Mutating an antibody Fv against a DUF2087 protein

The target was a DUF2087 domain-containing protein from Ornithinimicrobium.

Target sequence: MSIDPTYPYAVPRTFQLAVPEPGCPRTATVLTEILLGDLRCRRRWLRHTQRLGGRQPNQAGVAWVLALTLWERGEIPESRRTLPRSLKDRVSRALNGRLVSASTLALFVDAFDMTEEQEQQLYAAWSADYADVPAGTEFSSLTWRSS

Starting Fv, with the heavy chain (HC) and light chain (LC) each numbered sequentially: VH: EVQLQESGPSLVKPSQTLSLTCSVTGDSNTVGFWSWIRKFPGNKLEYMGYINYNDNTEYHPSLKSRISITRDTSKNQYYLQLNSVTTEDTATYYCASDLGDVWGAGTTVTVSS VL: DIVLTQSPATLSVTPGDSVSLSCRASQSVGMELHWYQQKSHESPRLLIKYADERVSGIPSRFSGSGSGTDFTLSINSVETEDFGMYFCQQDKSYPDTFGGGTKLEIK

Predicted starting complex, target first:
């Protein structure tokens, strides 16, 4: 919403709404649909959890699927008891519509053995999300605009 | 402790439908997938398909046209139906948890005139 | 379908020997390869899941290793109750497939 300077008063800078943090909401939607709706993907993360699926995939279960792949690649230390916190954070960010890197998407595709169609759906959603990211946008939603 | 037991006919004629029951006993707090696997003469194992707690199924592509896996939660039973059997369907049939940590004892089915 | 090739087909050993059984996948299965034992007149028993994770209750003489396409089941100091068939299974890519098995028999 733009501020119209013809109004009898201007909105003070202290009342400006925070700029929304850039994100990948379309990517998160498509990813969630695949992880819940594709029976093979759902089977894969359910093997690491005792909780029924709800409206969202179980994030710890999903993270274990990714961990197995990273472990096989030698990218993280082998651990059967401890899910790396950074990996849990990557999953949470992806599913909650935060910014997602191309390498994180590739990891999901590989770890869940996604089809070419599913990979293309994710890439299309991701490309659309990144097309909406304003040029020069940083990671802070509370950054004061410089004069 | 979860236990699985298969039951059904030991002899089926060609072109008939093979119907097997997997009875689940014991306490299971896990929500999982239940699978049917068969072992042919010569020790070849084939994964036939699975059913989950929501009745979603997936079947081996070679069997997709003639297989059905269903369940009855009130009886704790899972069912395999295989239509239009031939002698090549002679095997020992197992039900198992999909993680493979629990198997039934198996039931041997011979398809013969 | 991913083909799993097990070798040797038969392995004859004396109790106390240590052995290694091979499973090779036609394409990468990552760490999603599992090992089963099947003794005569019994159903399969899961020994190792995810290439190297021993199932609770399985003796420590059993171990697994490998990733991708080449996997090994090792039995350190074979005991008389270990004789039987050993199968590998992948569930990385549907349909799940099994190897042809290795028969471990007394020499």
């Amino acid at each position: 919403m733009s501020i119209d300077p013809t109004y009898p008063y201007a909105v003070p800078r202290t009342f400006q709404l925070a700029v929304p943090e850039p994100g990948c909401p379309r990517t998160a939607t498509v990813l969630t649909e695949i992880l819940l709706g594709d029976l093979r993907c759902r089977r894969r993360w359910l093997r690491h959890t005792q909780r029924l699926g709800g409206r969202q995939p179980n994030q710890a279960g999903v993270a274990w699927v990714l961990a197995l792949t990273l472990w096989e690649r030698g990218e993280i230390p082998e651990s059967r008891r401890t899910l790396p916190r950074s990996l849990k954070d990557r999953v949470s960010r992806a599913l909650n519509g935060r910014l997602v890197s191309a390498s994180t998407l590739a990891l999901f595709v590989d770890a869940f053995d996604m089809t070419e169609e599913q990979e293309q759906q994710l890439y299309a959603a991701w490309s659309a999300d990144y097309a909406d990211v304003p040029a020069g946008t940083e990671f802070s939603s509370l950054t004061w605009r410089s004069s | 402790e979860v236990q699985l037991q298969e039951s059904g006919p030991s002899l089926v004629k060609p072109s008939q439908t093979l119907s097997l029951t997997c009875s689940v006993t014991g306490d299971s707090n896990t929500v999982g997938f239940w699978s049917w696997i068969r072992k042919f003469p010569g020790n070849k194992l084939e994964y036939m398909g699975y059913i989950n707690y929501n009745d979603n199924t997936e079947y081996h592509p070679s069997l997709k046209s003639r297989i059905s896996i269903t369940r009855d939660t009130s009886k704790n039973q899972y069912y395999l139906q295989l239509n239009s059997v031939t002698t090549e369907d002679t095997a020992t049939y197992y039900c198992a948890s999909d993680l493979g940590d629990v198997w039934g004892a198996g039931t041997t089915v011979t398809v013969s005139s | 379908d991913i083909v799993l090739t097990q070798s040797p087909a038969t392995l004859s050993v004396t109790p106390g020997d240590s052995v290694s059984l091979s499973c090779r996948a036609s394409q990468s299965v990552g760490m999603e390869l599992h090992w089963y034992q099947q003794k005569s007149h019994e159903s399969p028993r899961l020994l190792i899941k995810y290439a190297d994770e021993r199932v609770s209750g399985i003796p420590s003489r059993f171990s697994g290793s490998g990733s991708g396409t080449d996997f090994t089941l090792s039995i350190n100091s074979v005991e008389t109750e270990d004789f039987g068939m050993y199968f590998c299974q992948q569930d990385k890519s549907y349909p799940d497939t099994f190897g042809g098995g290795t028969k471990l028999e007394i020499k």

All structures and effects on binding described here are a model's estimates, and none was measured.

Round 1 combined HC Y53L+L99Y with LC S93G, and predicted binding was greatly reduced. In the starting design, HC Y53 in CDR-H2 hydrogen-bonded to target R42 and lay against target L52, while HC L99 in CDR-H3 rested on target R47. LC S93 only grazed the target. Leucine cannot make tyrosine's side-chain hydrogen bond, and tyrosine needs more room than leucine, but the variant could not be placed reliably and the cause stayed open.

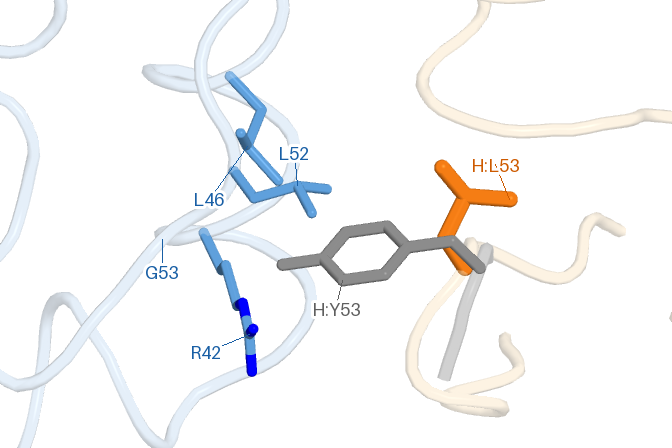
HC Y53L, laid onto the earlier pose near target R42, L46, L52 and G53, with the old side chain gray, the new one orange and target residues blue. The close-ups each come from a single predicted structure, whose polar contacts are dashed; the text counts only contacts that most of the models share.

Round 2 applied HC E58D and LC Y94F+D96E to the starting design, and the calculation strongly disfavored them. HC E58 had formed a salt bridge with target R40, LC Y94 had leaned on the same arginine, and LC D96 had paired with target R43. Both acid swaps kept the charge but changed its reach, while Y94F removed a hydroxyl. With no dependable model of the complex, none could be singled out.

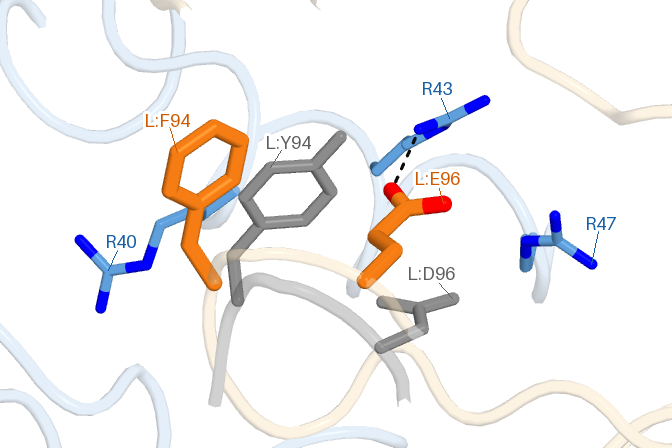
LC D96E and Y94F with target R40, R43 and R47.

In round 3, HC D98F with LC D52E+D91R made the modelled interaction much weaker. HC D98 had formed salt bridges with target R43 and R47, LC D91 with target R47, and LC D52 with target R80. The variant's position was uncertain, but chemistry suggested a cause: among these arginines, one acid had become a hydrophobic ring and another a positive charge.

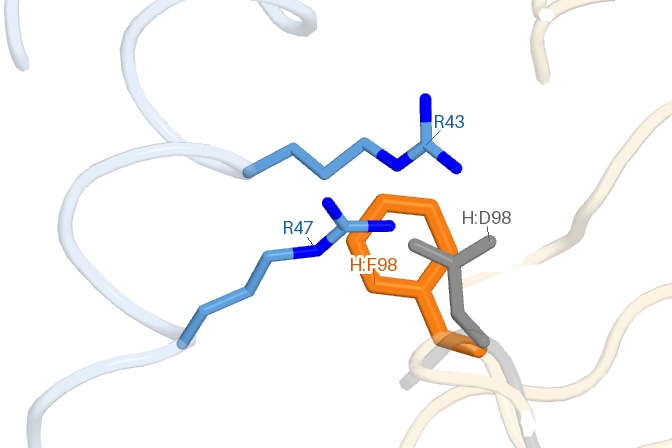
HC D98F, laid onto the earlier pose beside target R43 and R47.

Round 4 tested LC K92R alone, which was expected to reduce affinity sharply. This CDR-L3 lysine made a backbone hydrogen bond to target R44, despite their like charges. Arginine kept the charge and added a broader tip that may have been harder to accommodate. No trustworthy pose emerged to support that idea.

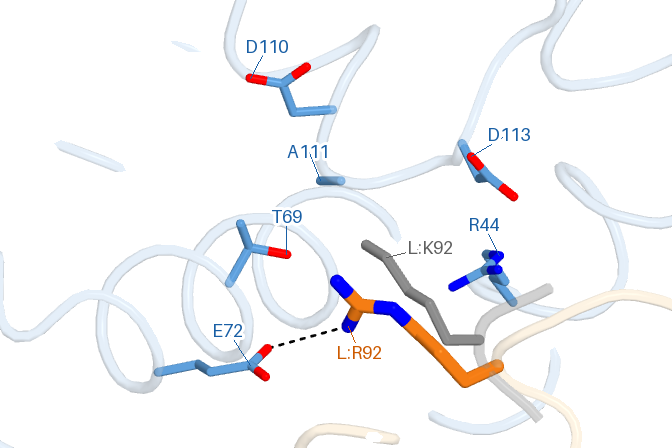
LC K92R with target residues including R44, A111 and D113.

Round 5 made the single mutation HC Y50F, and predicted binding fell steeply. The CDR-H2 tyrosine had lain against target L39 and R43. Only its hydroxyl was removed, yet the complex could no longer be modelled with confidence. That hydroxyl had no evident hydrogen bond to the target, so the contacts did not explain the loss. The starting design remained the best design so far.

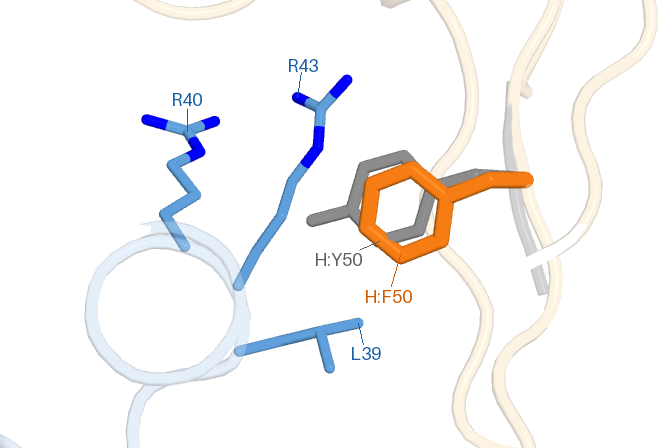
HC Y50F, laid onto the earlier pose near target L39, R40 and R43.

Round 6 brought together HC F33M and LC M31L+Y94F, and predicted binding improved. HC F33 in CDR-H1 had touched target L39, R43 and L46; the flexible methionine gave up L39 and reached R47. LC M31 in CDR-L1 had only brushed target L68 and E72, whereas leucine settled against both and against target W71, plausibly a better fit for this partly hydrophobic patch. LC F94 kept the contact with target R40, so its hydroxyl appeared dispensable here.

Nearby, LC Y50 gained a hydrogen bond to target H48 and HC E58 met target L39, while HC Y50 lost L39 and HC D98 no longer nestled against target R43. No one mutation could take the credit, and all three were carried forward.

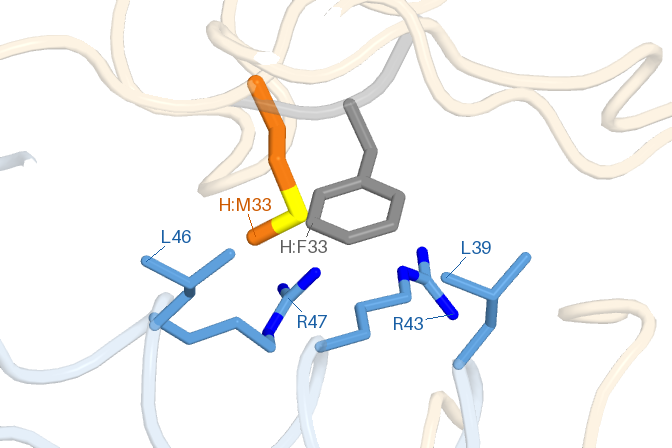
HC F33M among target L39, R43, L46 and R47.

In round 7, the calculation disfavored HC V31A+N56P with LC Y50M relative to the round 6 design. LC Y50 in CDR-L2 had touched target H48 and L68 and hydrogen-bonded to the histidine. Methionine retained only L68. HC A31 lost valine's faint touch on target L52, and HC P56 stayed against target L39. Elsewhere, HC Y53 lost target G53 and HC E58 lost target L39, outweighing, it seemed, a new hydrogen bond from LC S28 to target E72. Losing H48 was another likely cost.

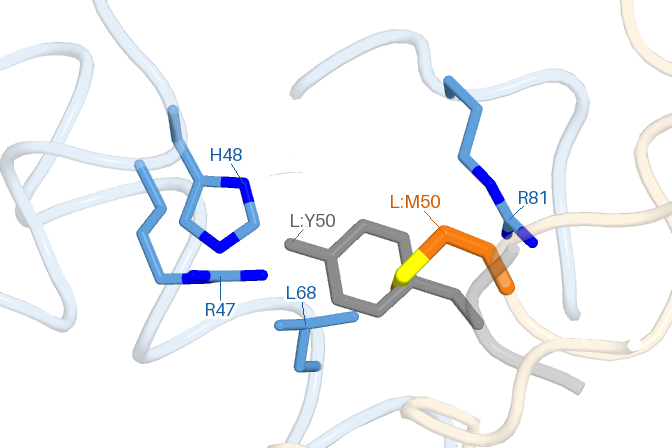
LC Y50M with target R47, H48, L68 and R81.

Round 8 introduced HC Y53K, and the modelled interaction got weaker. In the best design so far, this tyrosine covered target L46, L52 and G53 and hydrogen-bonded to the G53 backbone. Lysine held on to L52 alone. A slender, charged chain was probably a poor substitute for a ring spanning this largely nonpolar surface.

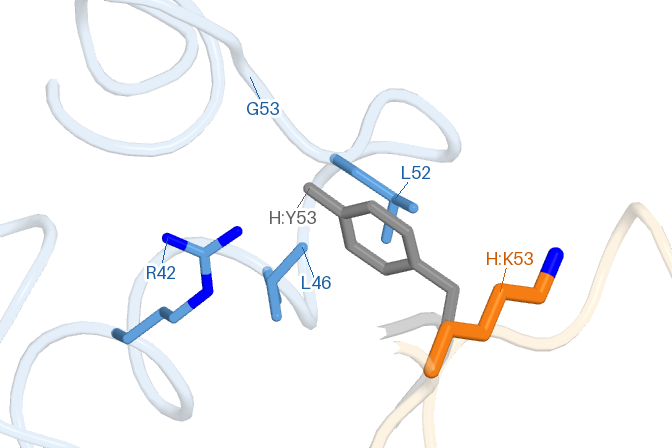
HC Y53K near target R42, L46, L52 and G53.

Round 9 tried LC E32Y, a mutation expected to enhance affinity. The CDR-L1 glutamate had formed a salt bridge with target R44 and touched target L68. Tyrosine gave up the salt bridge but lay against both residues, and LC K92 gained a salt bridge with target D113. An aromatic ring can cover both an arginine's flat side chain and a leucine, which may have suited this spot better than a charge. The mutation was kept.

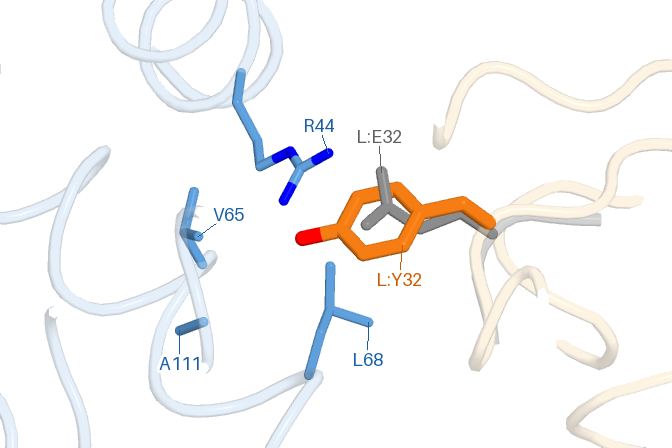
LC E32Y with target R44, V65, L68 and A111.

With LC S28G+Y50Q+D96S in round 10, predicted binding dropped far below that of the round 9 design. LC Q50 merely skimmed target R47, H48 and L68, losing tyrosine's close fit and hydrogen bond. LC D96 had bridged to target R43 and R47, but serine made no lasting contact, and LC G28 lost a marginal one with target E72. LC D91 picked up a salt bridge to target R43, while LC D52 fitted less closely against target R80. Removing the ring and the acid together probably did most of the damage.

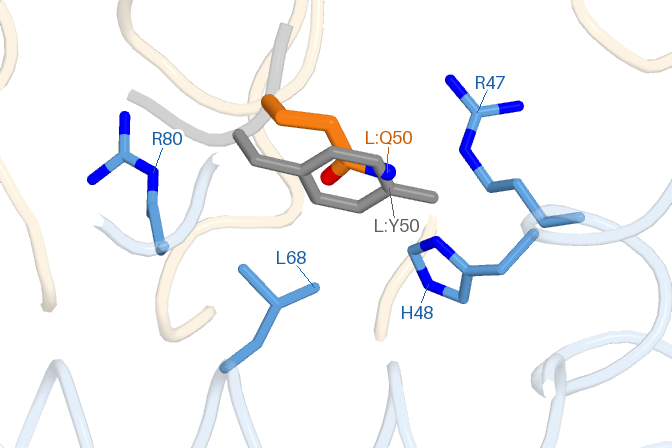
LC Y50Q with target R47, H48, L68 and R80.

Round 11 combined HC N29R+N56E with LC D52S, and the calculation favored the result. HC E56 kept asparagine's contact with target L39 and added a salt bridge to target R42. LC D52 had paired with target R80 but sat close to the negative target E78. Serine hydrogen-bonded to both, presumably relieving that repulsion. HC R29, like the asparagine before it, hardly reached target L52, and LC K92 drew closer to target D113. Their separate contributions were unknown, and all three mutations entered the best design so far.

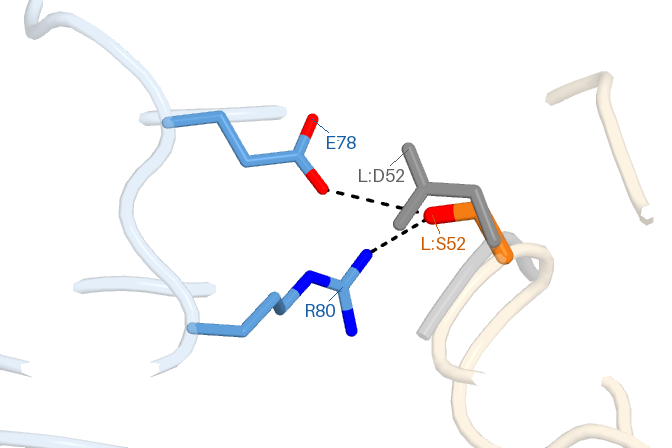
LC D52S beside target E78 and R80.

Round 12 added HC Y53W and LC L31K+E53K, which reduced predicted binding. Tryptophan kept target L52 and G53 but lost L46, as lysine had at this position. LC K31 gained a salt bridge to target E78 but surrendered target W71. LC E53 had formed a salt bridge with target R80, which lysine only grazed. LC Y50 and S52 also lost their hydrogen bonds to R80, and LC R54 ended up near its like charge. The charge reversal plausibly unsettled this site, though it was not tested alone.

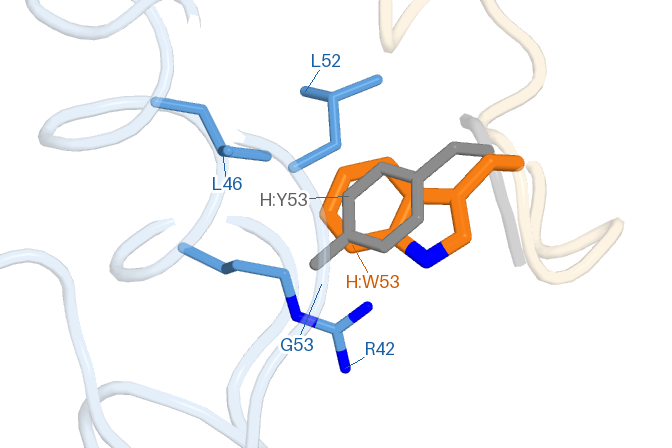
HC Y53W near target R42, L46, L52 and G53.

In round 13, HC E58D left predicted binding essentially unchanged. The shorter aspartate preserved the salt bridge with target R40 but no longer lay along target L39 and R40, suggesting that charge mattered more than length here. This mutation from round 2 was therefore tolerated alone, at least in this later background. Glutamate was retained.

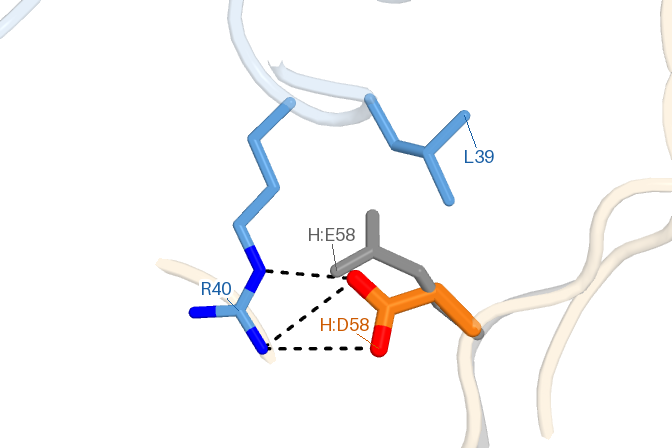
HC E58D with target L39 and R40.

Round 14 paired HC G32F+T57F with LC Y50I, and the modelled interaction weakened. HC F32 reached target T49, Q50, R51 and L52, where glycine had scarcely touched, but HC T30 lost target Q50, HC Y53 lost target G53, and HC E58 loosened against target R40. HC F57 remained peripheral. LC I50 kept target L68 and a backbone hydrogen bond to target R80 but lost target H48. Every replacement for LC Y50 had weakened that histidine contact, although always alongside other mutations.

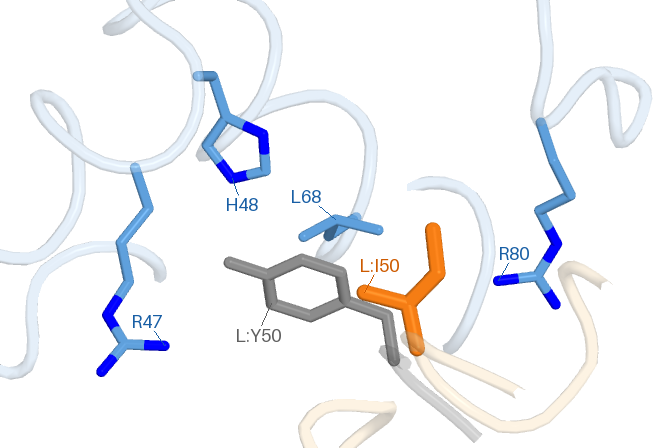
LC Y50I with target R47, H48, L68 and R80.

The best design overall came from round 11 and carried HC N29R+F33M+N56E and LC M31L+E32Y+D52S+Y94F. Its interface was modelled confidently, and its predicted binding was much stronger than the starting design's.

Final sequences: VH: EVQLQESGPSLVKPSQTLSLTCSVTGDSRTVGMWSWIRKFPGNKLEYMGYINYNDETEYHPSLKSRISITRDTSKNQYYLQLNSVTTEDTATYYCASDLGDVWGAGTTVTVSS VL: DIVLTQSPATLSVTPGDSVSLSCRASQSVGLYLHWYQQKSHESPRLLIKYASERVSGIPSRFSGSGSGTDFTLSINSVETEDFGMYFCQQDKSFPDTFGGGTKLEIK

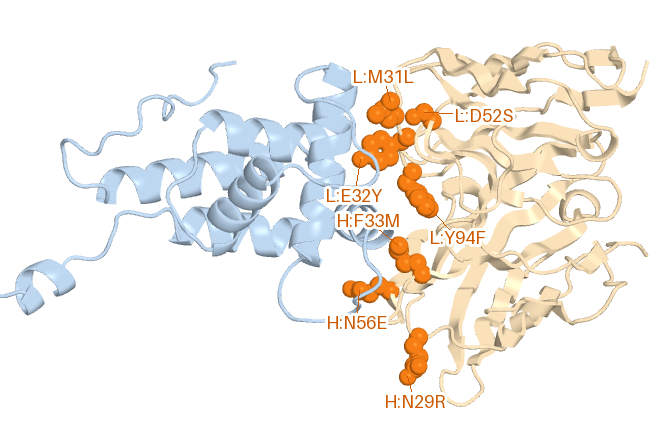
The final complex, with the target pale blue, the binder pale orange and side chains that differ from the start as orange spheres.

The predictions favored a binder that met the target's arginine-rich helix with acids: HC E58 or D58 for target R40, HC E56 for R42, HC D98 and LC D96 for R43 and R47, and LC D91 for R47. Target R80 was served by acidic LC E53 and small, neutral LC S52, which also suited neighboring target E78.

Between these charges, the favored design used tyrosine at HC 50 against target R43, at HC 53 over target L46, L52 and G53, at LC 50 against target H48 and L68, and at LC 32 against target R44 and L68. Hydrophobic HC M33, LC L31 and LC F94 filled out the surface, and LC K92 paired with target D113. The calculations argued against replacing those tyrosines, swapping LC K92 for arginine, or making combinations that removed or reversed the acids facing target R43 and R47 or reversed the one facing R80.